Engineer: A phenylalanine on a target helix marks this site, where a nanobody meets a HigA family addiction module antitoxin from an unclassified Terasakiella.

The target sequence, possibly a single domain, is: MTQDIIRREDLHKIDFSDICDGGTLVPVHPGEIILEDFLKPLDMTPYRLAKELHVPVNRMTAIVNGERAVTVDTGMRLSKFFGTTVEFWLRLQNAYDMSVTKVDLSKITPCNETAIQ

The starting nanobody is: QVQLQESGGGLVQPGGSLRLSCAASGLFFDAYAMGWFRQAPGKEREFVAMITGNGDRTDYADSVKGRFTISRDNGKNTVYLQMDSLKPEDTAVYYCAAGVFKRSGDRLTILPKSWGQGTQVTVSS

Computed backbone of the complex, before any changes:
């Protein structure tokens, strides 16, 4: 039996609005996106996801809890499993990293090119 | 929030062809699995075709397999449905949907997040 009907309870479960504001990414940890926008709507646990991705359960739970970055390796696995591009995950991680990284730039002098005249 | 706009519907004779387009707005088109659904008068909205965000997998309802082709162009934020060998049974409002890729039994589909307004396809005998 083939049932291609969209169920009523599935119509409003997924909302990416929290990760885009005016055409730019909101800097949330990618683990929150995995949990709220993929796992919960699909009624899937981080344990099940770790098994599907063939990664240690501790890696997946740390990522979902915002304690560990999504690496290129993990991003590639997520993209295959969820059908996203890899670039989606990498963009999310980069936006988060930029939002939380503090660097003292005051000691760095802009590069000066000495003109040879 | 992705916004979807379908185009390309119309009136066509049996055996004819149409190409539907769905333009998407926003930064996340390549994260969305995209799908086409249809709803004939008095019937529930039913799955027609899906394609993953990276384009590597597609699936089709049995009733359209071999006649319809879904494709996407992530550079133009657009998904297409090429409909060939159209039959009166294909008459419906066709909806573009964006969402999360999901498996349903042996079939691939999507869990929709957003819908377009729909475009009418009429195949007149």
């Amino acid at each position: 039996m083939t049932q291609d009907i969209i169920r009523r309870e599935d119509l409003h479960k997924i909302d990416f609005s929290d990760i885009c504001d005016g055409g730019t990414l909101v800097p949330v940890h990618p683990g929150e996106i995995i949990l709220e926008d993929f796992l919960k709507p699909l009624d899937m646990t981080p344990y099940r996801l770790a098994k599907e991705l063939h990664v240690p359960v501790n890696r997946m739970t740390a990522i979902v809890n915002g304690e560990r970055a999504v690496t290129v390796d993990t991003g590639m696995r997520l993209s295959k499993f969820f059908g996203t591009t890899v670039e989606f995950w990498l963009r999310l991680q980069n936006a988060y990293d930029m939002s939380v990284t503090k660097v003292d730039l005051s000691k760095i002098t802009p590069c000066n090119e000495t003109a040879i005249q | 929030q992705v916004q979807l706009q379908e185009s390309g519907g119309g009136l066509v004779q049996p055996g004819g062809s149409l190409r539907l387009s769905c333009a998407a707005s926003g930064l996340f088109f390549d994260a969305y699995a995209m799908g086409w659904f249809r709803q004939a008068p008095g019937k529930e909205r039913e799955f027609v075709a899906m394609i993953t965000g990276n384009g590597d997998r597609t699936d089709y309802a049995d009733s359209v397999k071999g006649r319809f082709t879904i494709s996407r162009d992530n550079g133009k934020n657009t998904v297409y449905l090429q409909m060939d060998s159209l039959k009166p049974e294909d008459t419906a409002v066709y909806y573009c949907a964006a969402g999360v890729f999901k498996r349903s039994g042996d079939r691939l589909t999507i869990l929709p997040k957003s819908w377009g307004q729909g475009t009418q396809v009429t195949v007149s005998s």

With each chain numbered sequentially, that phenylalanine is F88. What is the interface like?

Analyst: The binder's CDR1 lies against target F88, T85 and R91, CDR2 follows the loop from G83 to T85, and CDR3 covers F38, P41, L42 and F82. All structures and outcomes here are computed, so experiments could tell a different story.

Engineer: Binder D30 hydrogen bonds to target T85, packs against it and forms a salt bridge with R91. What does D30N do?

Analyst: It comes out behind the starting design in the prediction, with no reliable pose. Asparagine keeps the size but drops the charge, which suggests that pairing with R91 matters.

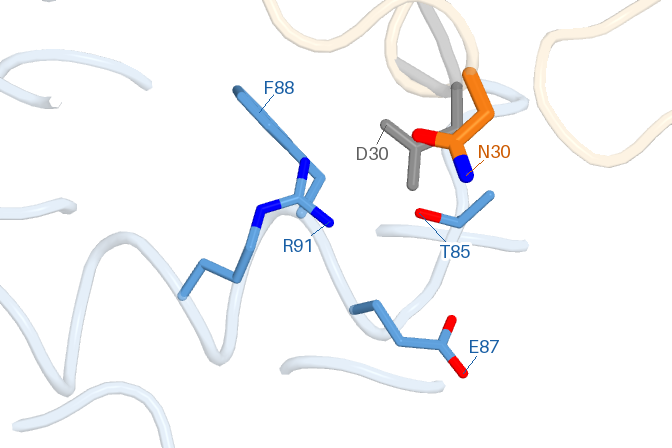
D30N is overlaid on the earlier pose near target T85 and R91, with the old side chain gray, the new one orange and target residues blue. These views use one predicted model apiece and draw its polar contacts as dashes; the text counts only contacts that most of the models share.

Engineer: What about D30Y+R57P? Besides changing D30, it replaces a CDR2 arginine that hydrogen bonds to the backbone of target K80.

Analyst: This variant also falls behind, and its placement is uncertain. Tyrosine cannot form the salt bridge and proline cannot supply arginine's hydrogen bond, so either could be responsible.

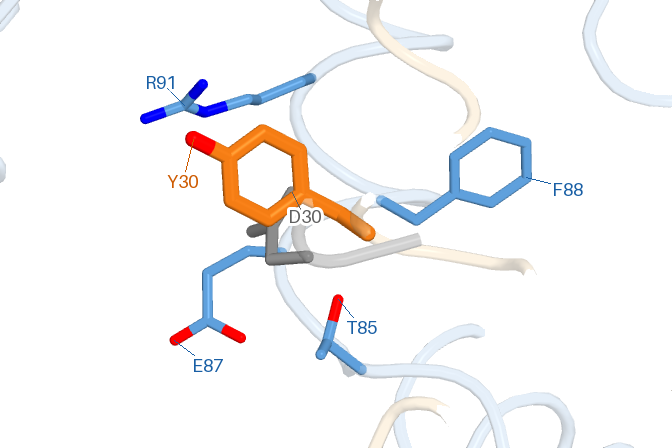
D30Y is shown with target T85, F88 and R91.

Engineer: In CDR3, V100 rests against target F38 and L42. How does V100A fare?

Analyst: The prediction puts it far behind, without a dependable pose. Alanine is probably too short to cover those two hydrophobic side chains.

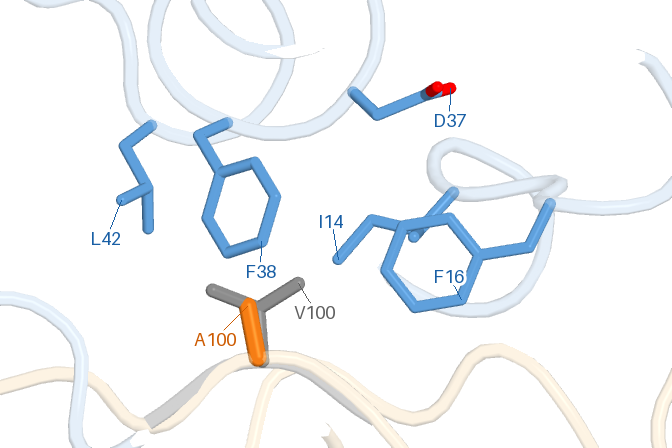
V100A is overlaid on the earlier pose beside target F38 and L42.

Engineer: And F28I+K113L? Binder F28 touches target F88, while K113 in CDR3 has no consistent contact.

Analyst: That pair comes out far behind, and no convincing complex emerges. Trading a flat ring for a branched chain may spoil the fit against F88, but the loss of the lysine could also contribute.

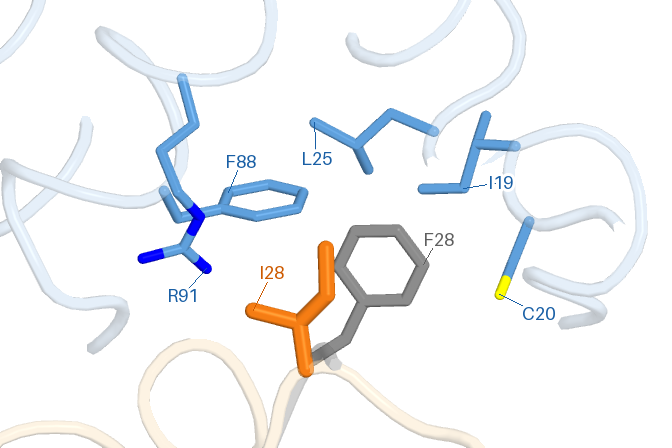
F28I is overlaid on the earlier pose near target F88 and R91.

Engineer: A31, in CDR1, also leans on target F88. What happens with A31G?

Analyst: It comes out ahead in the prediction and becomes the parent sequence. The pose shifts, with G31 only grazing target F38, T84 and F88, while binder Y32 gains packing against F38 and F88. Binder R57 loses its bond to K80. Removing the methyl group may let the loop settle so that the neighboring tyrosine reaches the aromatic patch.

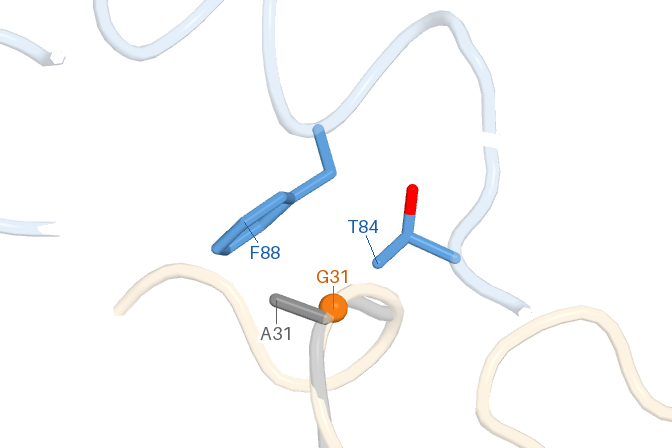
A31G is shown with target T84 and F88, the old binder overlaid on the new pose.

Engineer: In that parent, CDR3's F101 lies against target F82 and G83. How does F101I compare?

Analyst: It lands behind. The binder shifts, and isoleucine makes only glancing contact with target L42, F82 and G83. It seems to give up the ring's packing without gaining anything in return.

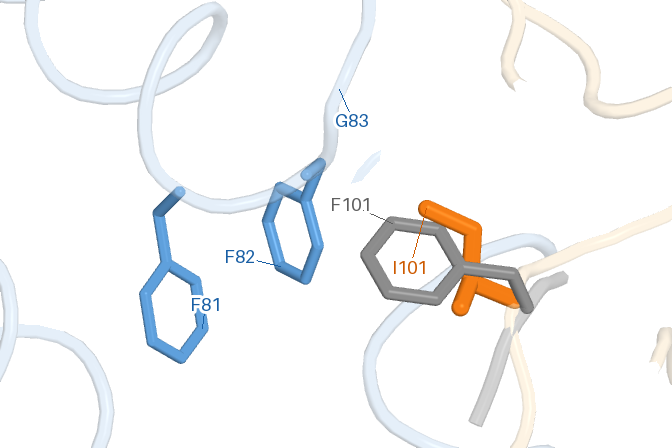
F101I is shown beside target F81, F82 and G83.

Engineer: Consider F28I+G31W. Binder F28 now contacts target I6, F88, R91 and L92, and G31 brushes F38, T84 and F88.

Analyst: The variant trails far behind the parent, with no trustworthy pose. Tryptophan may crowd the spot where glycine fits, though the accompanying loss of the F28 ring prevents assigning blame.

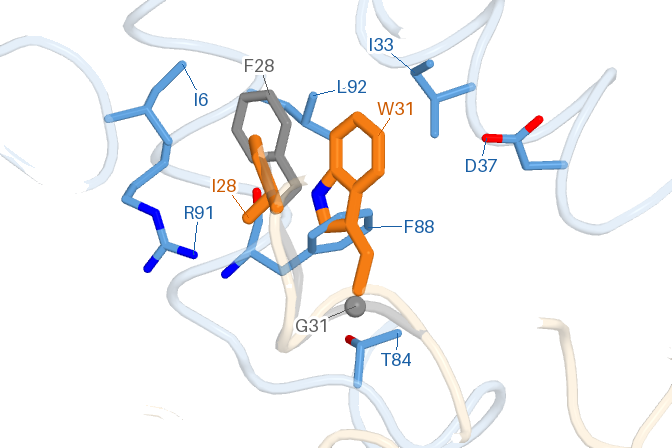
G31W and F28I are overlaid on the earlier pose near target T84, F88, R91 and L92.

Engineer: What of F28S+G53L? That changes the same ring along with a CDR2 glycine whose backbone hydrogen bonds to the backbone of target G83.

Analyst: Far behind is where the prediction places it, and the pose is unresolved. Serine offers little surface to F88 and L92, and leucine may obstruct the close approach of the backbones. This pair cannot separate those effects.

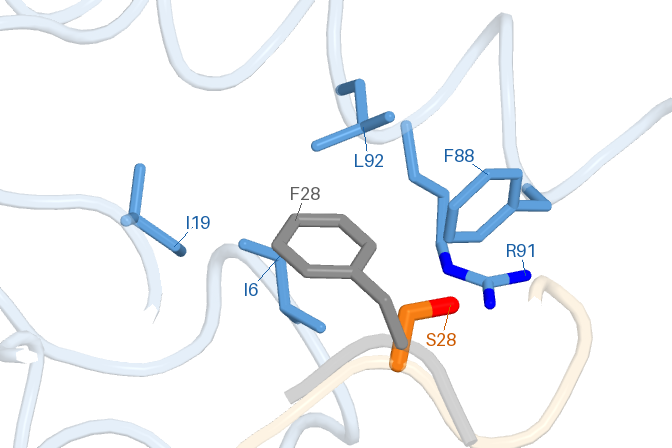
F28S is overlaid on the earlier pose near target F88, R91 and L92.

Engineer: Back at F101, which meets target F82 and G83, how does F101L do?

Analyst: Leucine comes out behind as well. It skims target L42, F81, F82 and G83, and binder Y32 loses its packing against D37 and F38. The cost may therefore extend to how CDR1 sits.

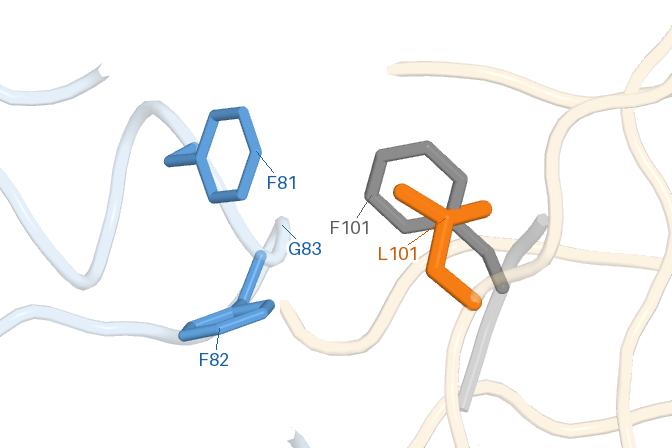
F101L is shown beside target F81, F82 and G83.

Engineer: G53N changes only the glycine that bonds to the backbone of target G83. What is the result?

Analyst: It drops far behind in the prediction and has no settled pose. A backbone hydrogen bond needs no particular side chain, so the likely problem is a lack of room, or a loop shape that only glycine adopts easily.

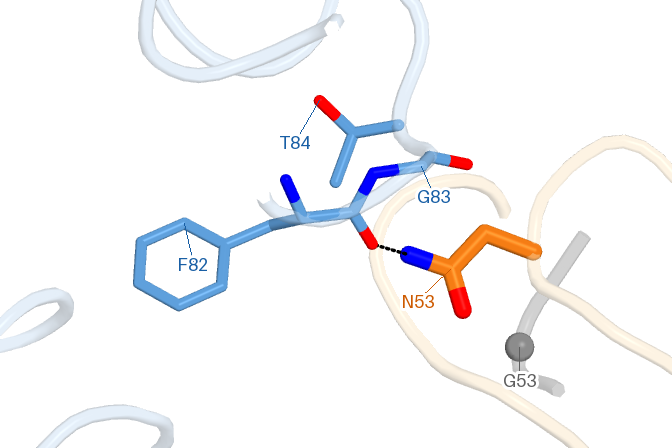
G53N is shown with target F82, G83 and T84.

Engineer: How about G26E+L27M in CDR1? G26 makes no lasting contact, and L27 touches target I6 and I14.

Analyst: The variant comes out about level, so the parent sequence stays. The pose moves, E26 finds no steady partner, and M27 just reaches target R91. The leucine's contacts appear to be expendable.

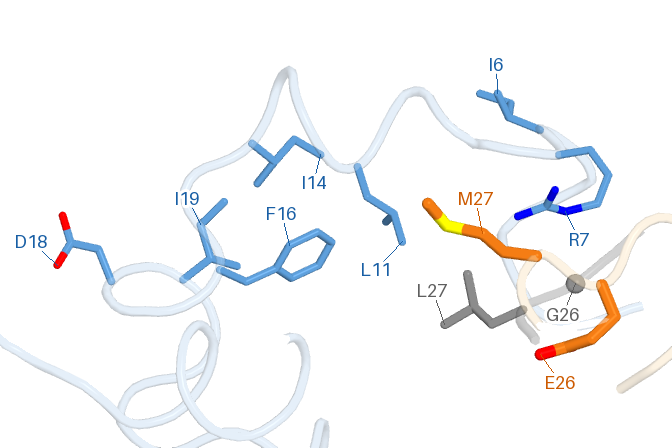
L27M and G26E are shown with target I6, I14 and their neighbors.

Engineer: And L27G, which removes the side chain touching target I6 and I14 altogether?

Analyst: Again the prediction is roughly even, and the substitution is not kept. G27 has no stable contact, and binder K102 loses its packing on target L42. Hydrophobic contact near the target's N-terminus apparently adds little.

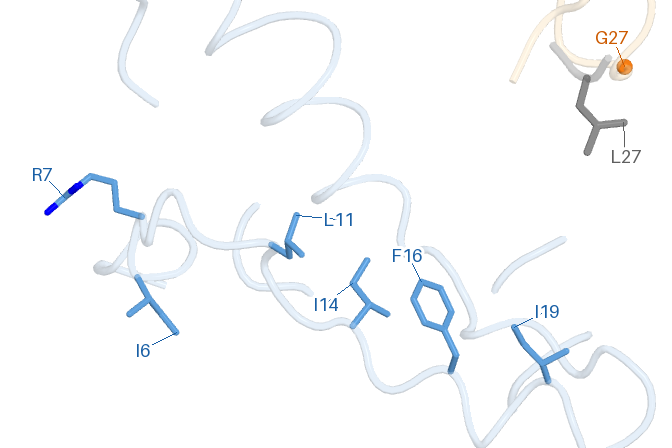
L27G is shown with target I6, L11 and I14.

Engineer: Binder G31 sits lightly against target F38, T84 and F88. Where does G31R land?

Analyst: It comes out far behind, with no credible placement. A long, charged side chain probably fits poorly in this tight, largely hydrophobic spot, consistent with glycine doing better than alanine.

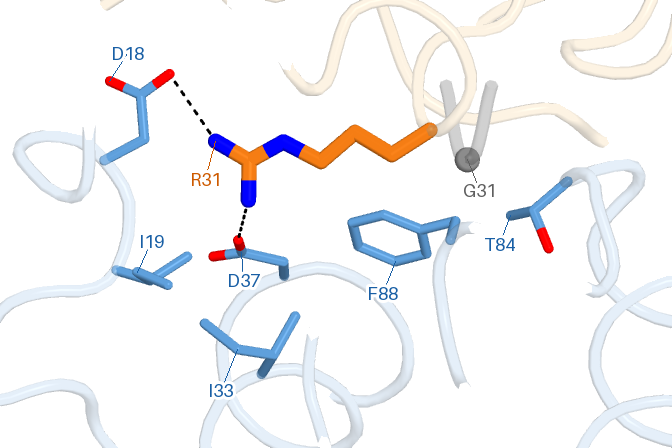
G31R is shown with target D37, T84 and F88.

Engineer: F101P+L111V alters CDR3 twice. F101 contacts target F82 and G83, while L111 only grazes P41 and L42. How does it fare?

Analyst: This pair moves ahead in the prediction and is the new parent sequence. P101 has only faint contact with target L42 and F82, but V111 packs against P41, and binder V100 now does too. So the ring at 101 is not indispensable. Proline may shape the loop in a way isoleucine and leucine do not, or valine may simply fit better, and neither substitution can take the credit alone.

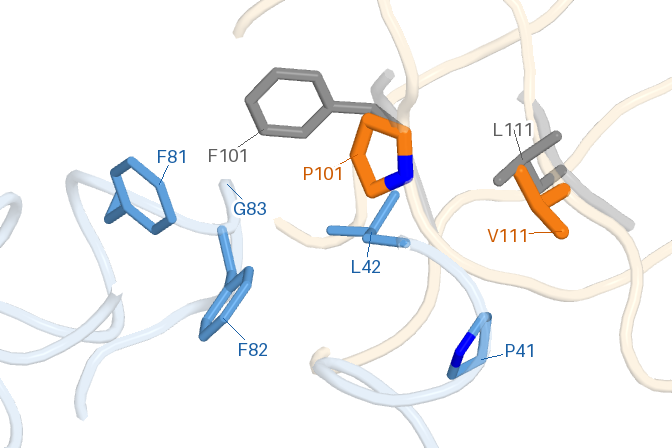
F101P and L111V are shown with target P41, L42 and F82.

Engineer: What about D30K+K102R? D30 still holds target T85 and R91, and K102 in CDR3 rests on L42.

Analyst: It falls far behind the parent. R102 keeps the L42 contact, but the pose shifts, with K30 forming a salt bridge to target D18 while lying near the equally positive R91. Binder F28 gains a backbone bond to D18, and Y32 loses F88. The charge reversal is the likelier cause, given D30N, although it is not isolated here.

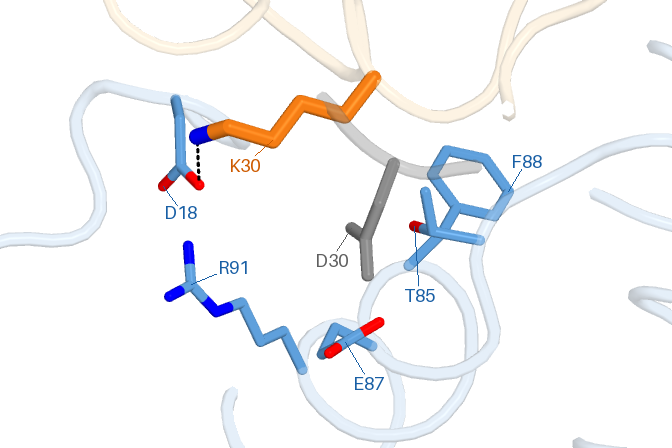
D30K is shown with target D18, T85 and R91.

Engineer: And G53L by itself, at the glycine paired with target G83?

Analyst: The prediction leaves it far behind, unable to place the binder with confidence. Both a polar and a hydrophobic side chain fare badly here, pointing to space or backbone geometry as the constraint.

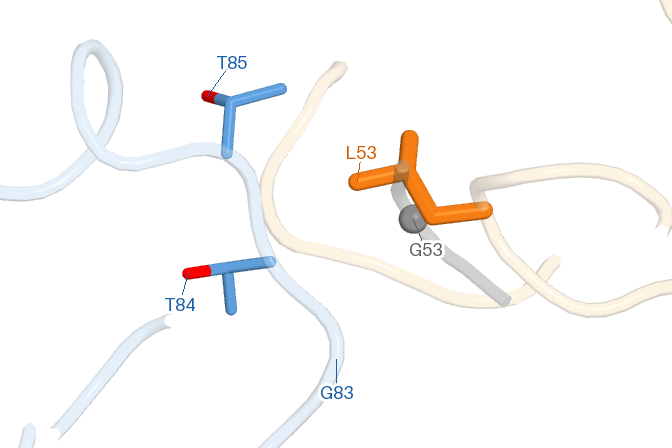
G53L is shown beside target G83, T84 and T85.

Engineer: Binder F28 lies against target F88, R91 and L92 in this parent. What does F28H do?

Analyst: Histidine comes out ahead and is carried forward. The pose shifts, and H28 packs against F88 and L92 but no longer R91. A smaller, more polar ring may suit this spot while preserving flat packing, though the contacts alone do not explain the gain.

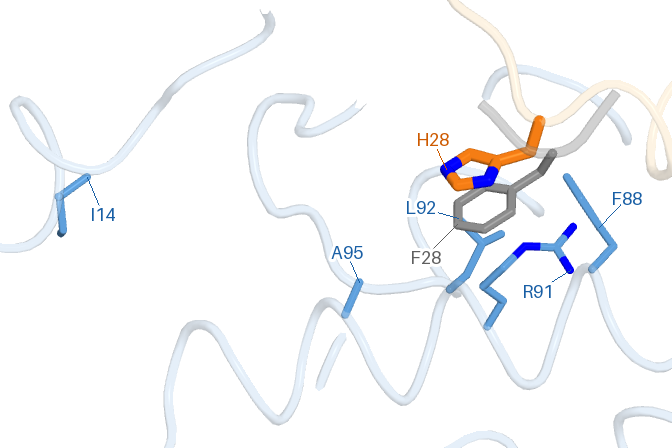
F28H is shown with target F88, R91 and L92.

Engineer: Which design is best overall?

Analyst: The one carrying F28H+A31G+F101P+L111V, which comes out far ahead of the start and has a confidently predicted interface.

Its sequence is: QVQLQESGGGLVQPGGSLRLSCAASGLHFDGYAMGWFRQAPGKEREFVAMITGNGDRTDYADSVKGRFTISRDNGKNTVYLQMDSLKPEDTAVYYCAAGVPKRSGDRLTIVPKSWGQGTQVTVSS

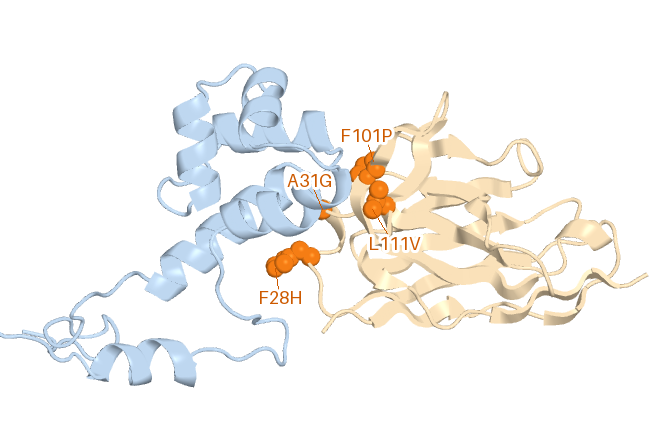
The final complex is shown with the target pale blue, the binder pale orange and the substituted side chains as orange spheres.

Engineer: What does this target want from a binder?

Analyst: In CDR1, the predictions favor an acidic D30 facing target T85 and R91, and a flat ring at 28, preferably histidine, against F88 and L92. They favor glycine at 31, with Y32 covering target F38 and F88 and hydrogen bonding to D37. In CDR2, they favor glycine at 53, which joins N54 in bonding to the backbone of target G83.

In CDR3, they favor V100's hydrophobic bulk against target F38 and L42, and P101 together with V111, which meets P41. Binder K102 also touches L42 and K113 forms a salt bridge with D37, though neither is changed alone. Positions 26 and 27 appear tolerant. The changes to avoid, by these predictions, are losing or reversing the charge at 30, adding bulk at 31 or 53, shrinking V100 to alanine, and putting isoleucine or leucine at 101.